# A minibinder against an Hsp20/alpha crystallin family protein

The target was an Hsp20/alpha crystallin family protein from Halobacteria.

Target sequence, possibly a single domain: METPPELKDVAGDGDEITISNREYDDESVIAVDFGPTGEHPSVDVVDDTAIVTVGGRQFEFDVPTEASDVIVNDGVLTIKG

Starting binder sequence: PSEEALREFARKIAEKALKEYGGSSLIVFRKAALDVALEGPKEYREMLNNRELRKEAYKLAKKFVEEMLS

A model of the two together, with the target as the first chain:
Amino acid sequence: METPPELKDVAGDGDEITISNREYDDESVIAVDFGPTGEHPSVDVVDDTAIVTVGGRQFEFDVPTEASDVIVNDGVLTIKG
Amino acid sequence: PSEEALREFARKIAEKALKEYGGSSLIVFRKAALDVALEGPKEYREMLNNRELRKEAYKLAKKFVEEMLS
Repeated sequence: METPPELKDVAGDGDEITISNREYDDESVIAVDFGPTGEHPSVDVVDDTAIVTVGGRQFEFDVPTEASDVIVNDGVLTIKG
Repeated sequence: PSEEALREFARKIAEKALKEYGGSSLIVFRKAALDVALEGPKEYREMLNNRELRKEAYKLAKKFVEEMLS
């Protein structure tokens, strides 16, 4: 599963946001840590667009078509497919 | 997750931080934790997704780095 380009752009703009992407035989997982200033992200999915609010900022990314879940747990965003 | 699993998670964070990222800052540990959690057994994902366990893992990882460099 490809990491959404909007997420790559946000991570590239700041030193504190990190992304890992791993493909297994039967699933793919992307994990994002928004850093110490992004401890409380929220995500809302509307029409296959994820809207992320973190640190008083907002950005959007297109949810990959193979993704089955977009979840935030304790400051970590996970996209599963 | 068991205390043994948390310690092993932290050890792998320390190893990846030094080996792949050449450092031991908290930003490096955060990146290494993502990699380790996704590469390892599913218990590591539970620890990644729990802020208190994740922070304890970073603390242990710092100690492991100090031992590895001593």

Binding was never measured, and all the structures and effects described here are computed predictions.

## Helix 2 and the target's strands

The first variant, K31R/L38F, ranked far worse than the starting design, which served as the baseline. Both swaps lay in binder helix 2. K31 had rested on target T18 and hydrogen-bonded to the I19 backbone, while L38 had nestled among target S20, R22, V29 and A31. A rigid phenyl ring may have been too bulky for that site, but the variant could not be placed reliably on the target, and neither swap was tested alone.

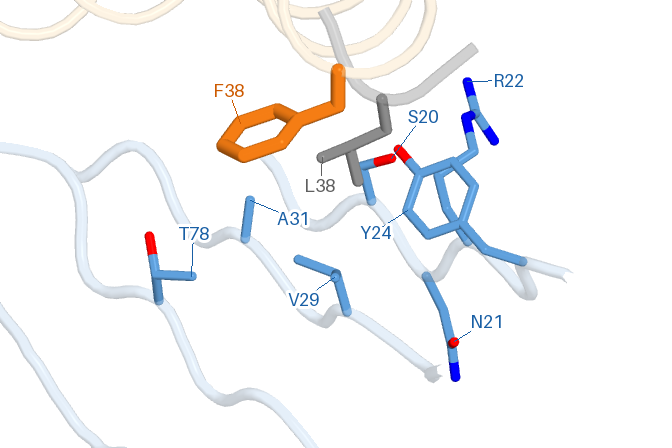
Binder L38F is shown with target S20, R22, Y24, V29 and A31, with the old side chain gray, the new one orange and target residues blue. Throughout, dashed lines are the polar contacts of just the one model drawn; the text follows the consensus of the predictions, so the two can differ.

D35S/R45K/R54N was predicted to diminish binding sharply. In the baseline, binder D35 hydrogen-bonded to target S20, R45 in helix 3 engaged target Y24 and E27, and R54 in helix 4 hydrogen-bonded to the backbone of target D74. The replacements were all polar but had less reach, so they may have fallen short of these partners. No dependable complex emerged to confirm this.

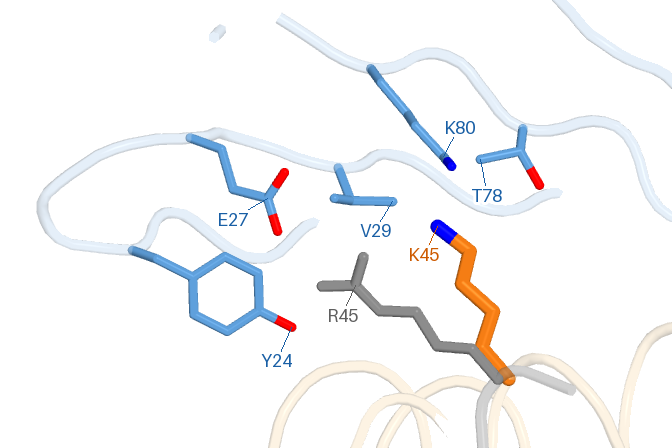
Binder R45K is overlaid on the baseline pose beside target Y24, E27 and K80.

The swaps R30E/L34K/L38Q ranked far below the baseline. Binder R30 had formed a salt bridge with target D33, and L34 had covered target T18 to S20 and A31 to D33. Glutamate at position 30 would face a like charge, while lysine and glutamine would have to shed water to occupy the leucine sites. Any of these costs could explain why the model found no convincing way to dock the variant.

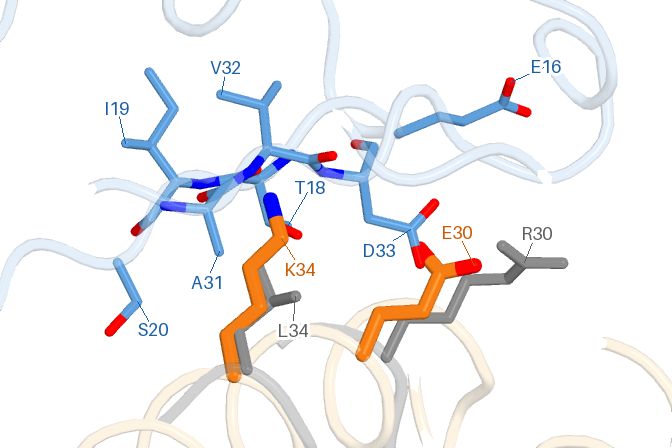
Binder R30E/L34K is overlaid on the baseline pose near target T18, S20, A31 and D33.

## The charged rim and the central leucine

D35S/R45K/R51Y was predicted to be very harmful, and its position on the target was uncertain. Besides repeating two earlier swaps, it removed binder R51, a helix 4 residue that had formed salt bridges with target E39 and D74 and hydrogen bonds to their backbones. Tyrosine lacks the charge and multiple donors that suit arginine to these acidic loops. However, D35S/R45K had already appeared in a poorly ranked variant, so the share due to R51Y was unknown.

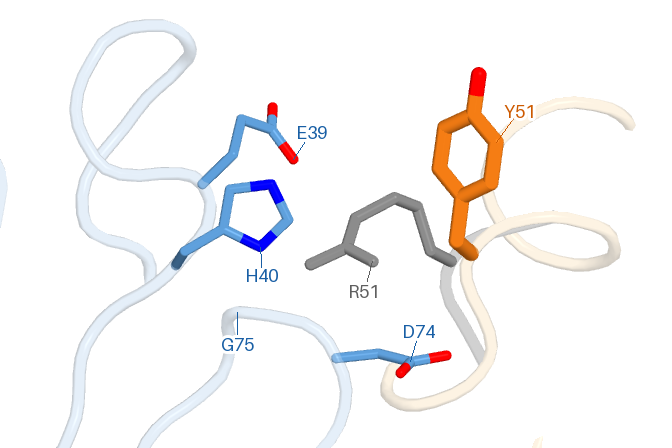
Binder R51Y is overlaid on the baseline pose with target E39, H40, D74 and G75.

With L34Y/K42E, the design ranked much worse. Binder L34 had lain closely against the target's strands, where the larger tyrosine may not have fitted. K42 in helix 3 had paired with target E27, and reversing its charge would turn attraction into repulsion. Both explanations were inferences from the baseline, since the variant gave no trustworthy arrangement.

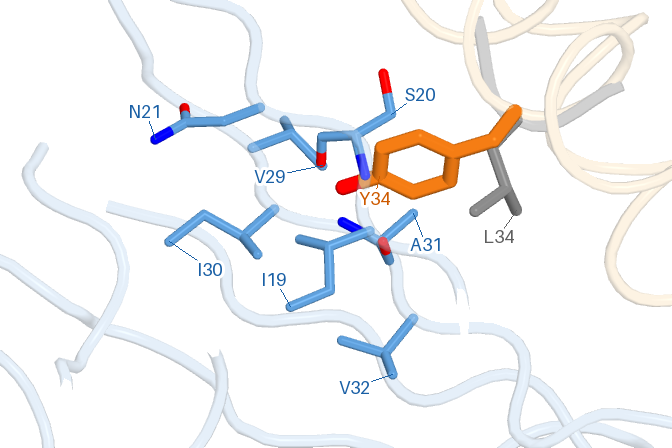
Binder L34Y is overlaid on the baseline pose against target I19, S20, A31 and V32.

A large loss of binding was predicted for L34T/R45P, which had no well-defined placement. Threonine offered less nonpolar surface than binder L34 had spread over the strands. Proline could not reproduce the bonds from R45 to target Y24 and E27 and, lacking a backbone NH, may also have disturbed helix 3.

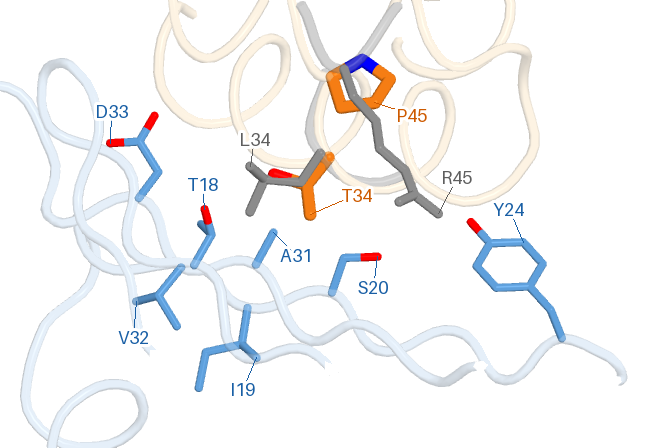
Binder L34T/R45P is overlaid on the baseline pose near target S20, Y24, A31 and D33.

## The borders of the strand patch

D35A/N49Y ranked worse than the baseline, which was still the starting design. Binder A35 lost the hydrogen bond to target S20. In helix 3, where N49 had leaned on target N73, Y49 reached I71, T78 and K80 and made a backbone hydrogen bond to N73. The binder shifted, and its R30 moved from packing against target D33, G35 and P36 to D74 and V76. Losing the S20 bond may have allowed this slide, though the tyrosine could also have driven it.

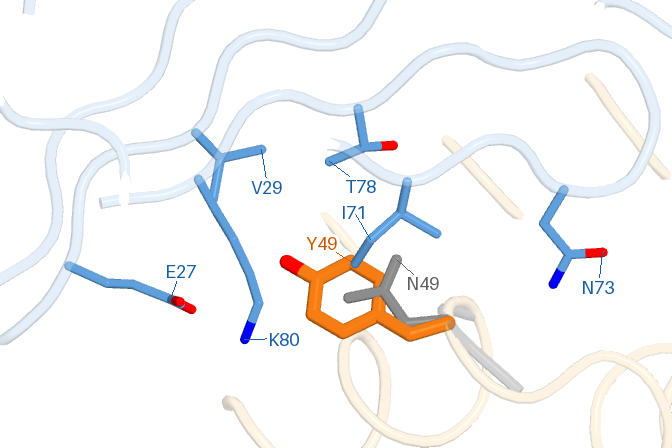
Binder N49Y is shown near target I71, N73, T78 and K80, with the old binder overlaid on the new pose.

I27N/Y44F ranked better and became the baseline. In helix 2, binder I27 had only grazed target D15 and E16, and N27 similarly brushed E16 and P36. Neither aromatic residue at position 44 in helix 3 kept a steady contact with the target. Elsewhere, binder K55 gained a salt bridge to target E39, and K31 lost its bond to the target I19 backbone. A polar residue may have suited the acidic edge better than isoleucine, but the contacts did not clearly explain the gain.

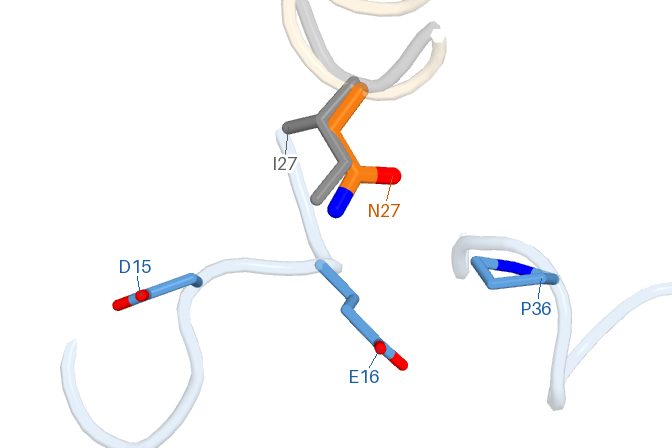
Binder I27N is shown beside target D15, E16 and P36.

Against this baseline, N27K/D35E/M47L was predicted to diminish binding. Binder K27 lay against target D15 and hydrogen-bonded to its backbone, and K31 recovered its bond to target I19. Binder E35, however, only skimmed target S20, and position 47 in helix 3 had no lasting target contact before or after. Glutamate may have been too long to keep the S20 hydrogen bond, although a cost from either other swap remained possible.

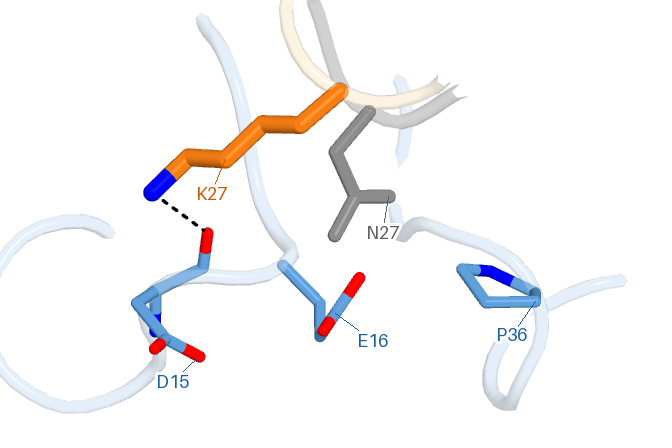
Binder N27K is shown beside target D15, E16 and P36.

## Helix 3 and its neighbours

The variant K31N/R45K/R51L ranked far worse and could not be docked with confidence. Binder K31 had rested on target T18, whereas R45 made only glancing contact with target Y24 in this baseline. R51 seemed to have the most to lose, because a leucine side chain cannot donate hydrogen bonds to the backbones of target E39 and D74.

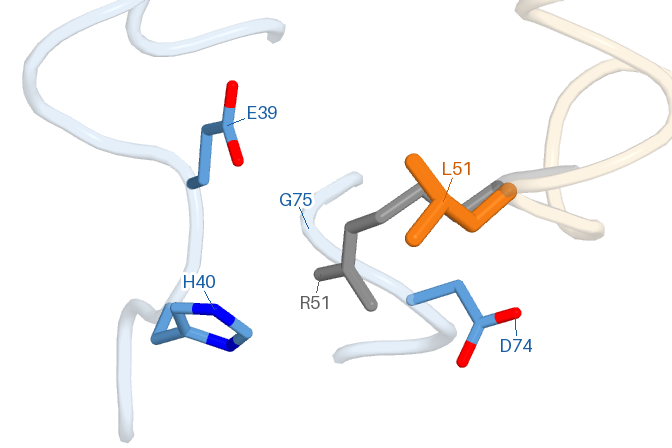
Binder R51L is overlaid on the baseline pose with target E39, H40, D74 and G75.

Predicted binding fell steeply with D35S/L38K/R45A, and no reliable complex was obtained. Lysine in place of binder L38 would bring a positive charge next to target R22 and onto the nonpolar V29 and A31. That mismatch, along with the possible loss of the bond from D35 to target S20, probably mattered more than trimming the lightly engaged R45.

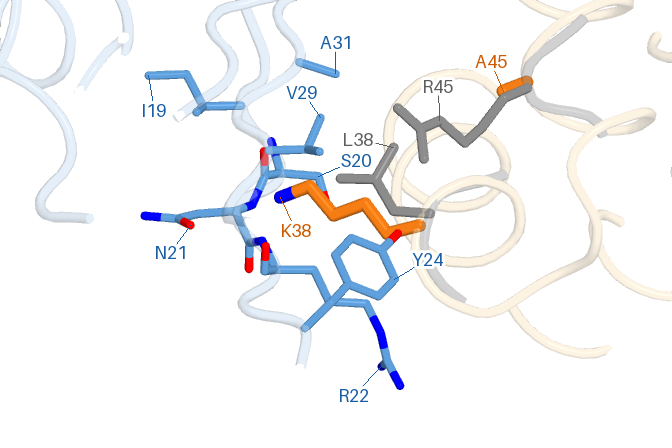
Binder L38K/R45A is overlaid on the baseline pose near target R22, Y24, V29 and A31.

R30K/N49Y/K55Y was predicted to boost binding, and all three swaps joined I27N/Y44F in the baseline. Binder K30 kept the arginine's contacts with target D33, G35 and P36 and added a salt bridge to target E39. Y49 extended from target N73 onto V76 and T78, while Y55 in helix 4 exchanged a salt bridge with target E39 for a hydrogen bond and packing. Binder L26 and N27 also settled against target P36, and K31 bonded to the target D15 backbone.

The gain may have come from broader coverage by the two rings together with the added charge pairing, but no swap could be credited alone. N49Y had ranked worse when paired with D35A, so its companions evidently mattered.

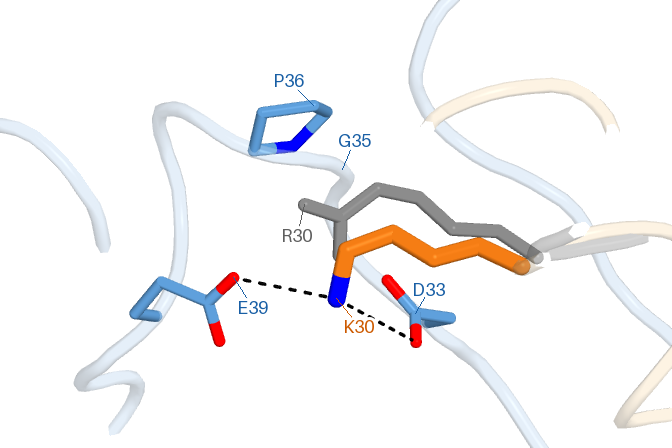
Binder R30K is shown with target D33, G35, P36 and E39.

The binder swaps E39R/Y49S/N50T ranked far below the new baseline, and the binder adopted a different pose. Its E39 in helix 2 had lain against target R22, whereas R39 met target Y24 and formed a salt bridge with E27. S49 gave up the tyrosine's patch and merely brushed target P36, and loop residue 50 lost its faint contact with target D74. Repulsion from target R22 and removal of the ring could each have encouraged the move.

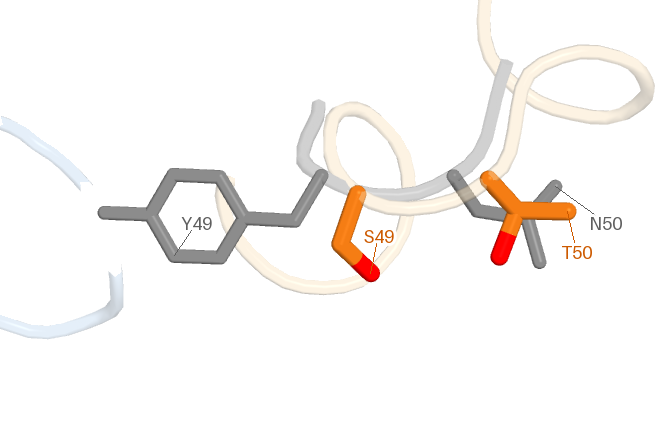
Binder Y49S/N50T is shown with the old binder overlaid on the new pose and no target residue close enough to draw.

F44Y/Y49N, which restored two starting residues, was predicted to be very harmful. Binder N49 retained target N73 but no longer reached V76 or T78, and position 44 still made no steady contact. The binder shifted, drawing L26, N27 and K30 off target P36, and new salt bridges to target R22 and D33 did not compensate. This supported a role for the Y49 ring, without excluding an indirect effect of F44.

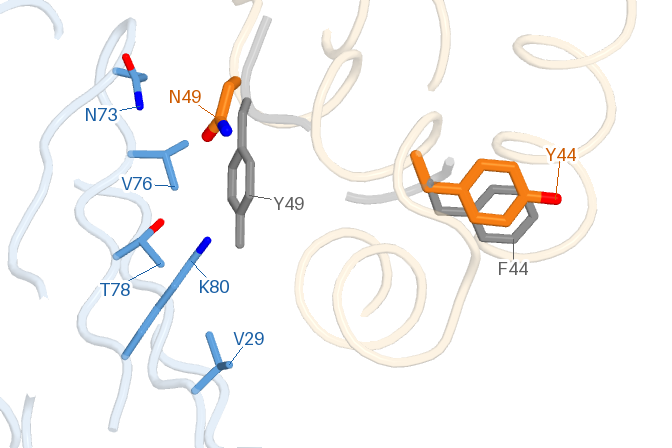
Binder F44Y/Y49N is shown with target V29, N73, V76, T78 and K80.

## Helix 4 and the acidic loops

K30R/R51L ranked much worse than the baseline. Binder R30 kept the salt bridge to target D33 but not the one to E39. L51 still touched target D74 and bonded to it through its own backbone, but the arginine's bonds to the target E39 and D74 backbones were gone. Binder L26 and N27 also left target P36, and K31 lost its bond to D15. Since R30 had been tolerated in earlier baselines, R51L seemed the likelier main cause.

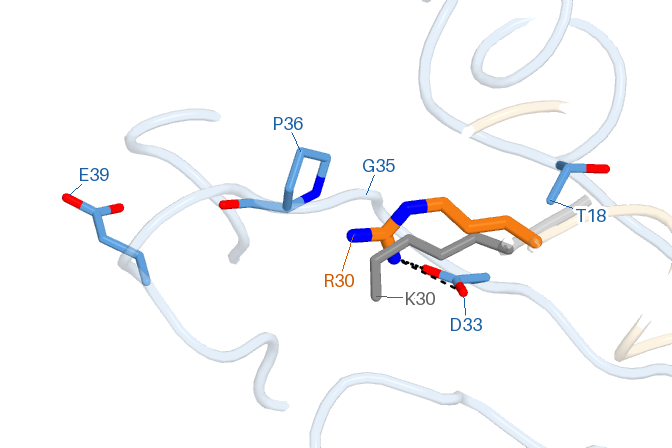
Binder K30R is shown with target T18, D33, G35, P36 and E39.

For the binder swaps E39N/R54F, the model predicted greatly diminished binding. N39 hydrogen-bonded to target R22. F54 lay against target D74 but could supply neither the arginine's bond to that backbone nor its salt bridge with target E39. The binder shifted, and K30 no longer rested on target D33 and G35. A nonpolar ring was probably a poor match for these acidic loops, though its effect was not isolated.

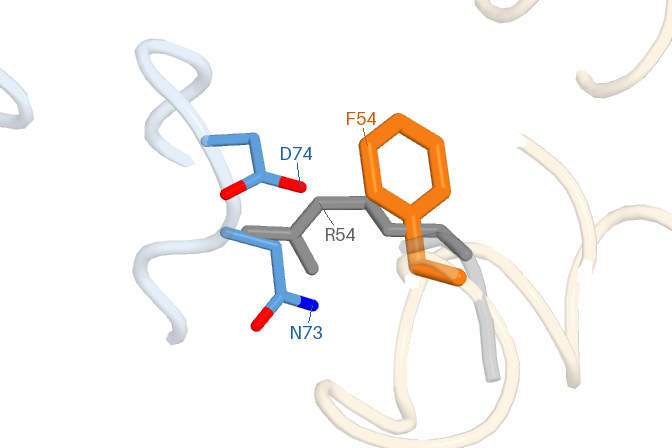
Binder R54F is shown near target N73 and D74, with the old binder overlaid on the new pose.

## The whole interface

The best design carried I27N/R30K/Y44F/N49Y/K55Y. It ranked far better than the start, and its interface was predicted with confidence.

Final binder sequence: PSEEALREFARKIAEKALKEYGGSSLNVFKKAALDVALEGPKEFREMLYNRELRYEAYKLAKKFVEEMLS

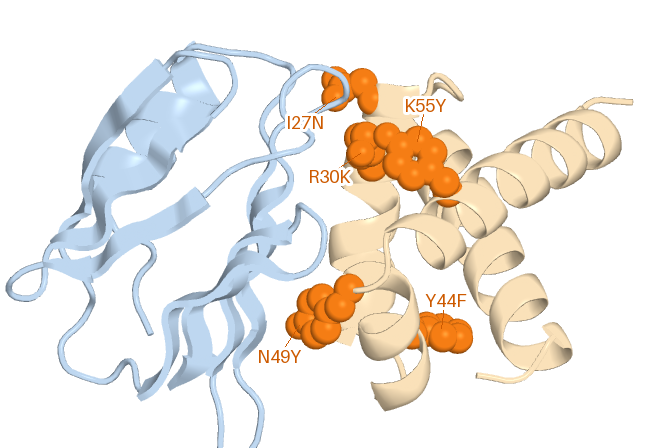
The final complex is shown with the target pale blue, the binder pale orange and the side chains that differ from the start as orange spheres.

Because every variant combined swaps, the preferences at single positions remained inferences. On the target's strands, the predictions favored leucines at binder positions 34 and 38, an aspartate at 35 to hydrogen-bond with target S20, and, with that aspartate retained, a tyrosine at 49 across target N73, V76 and T78. Around the acidic target residues D33, E39 and D74, they favored positive charges and hydrogen-bond donors, supplied by binder K30, R51, R54 and Y55. Binder N27 and F44 were favored as a pair, for less evident reasons.

The predictions disfavored variants with aromatic, polar or charged replacements for the two leucines, any tested replacement for D35, or uncharged residues at 51 or 54. Variants that changed binder K31 or R45 also ranked poorly, as did those that set a like charge against target D33, E27 or R22. New contacts at the margins were not enough when the established packing and hydrogen bonds were given up.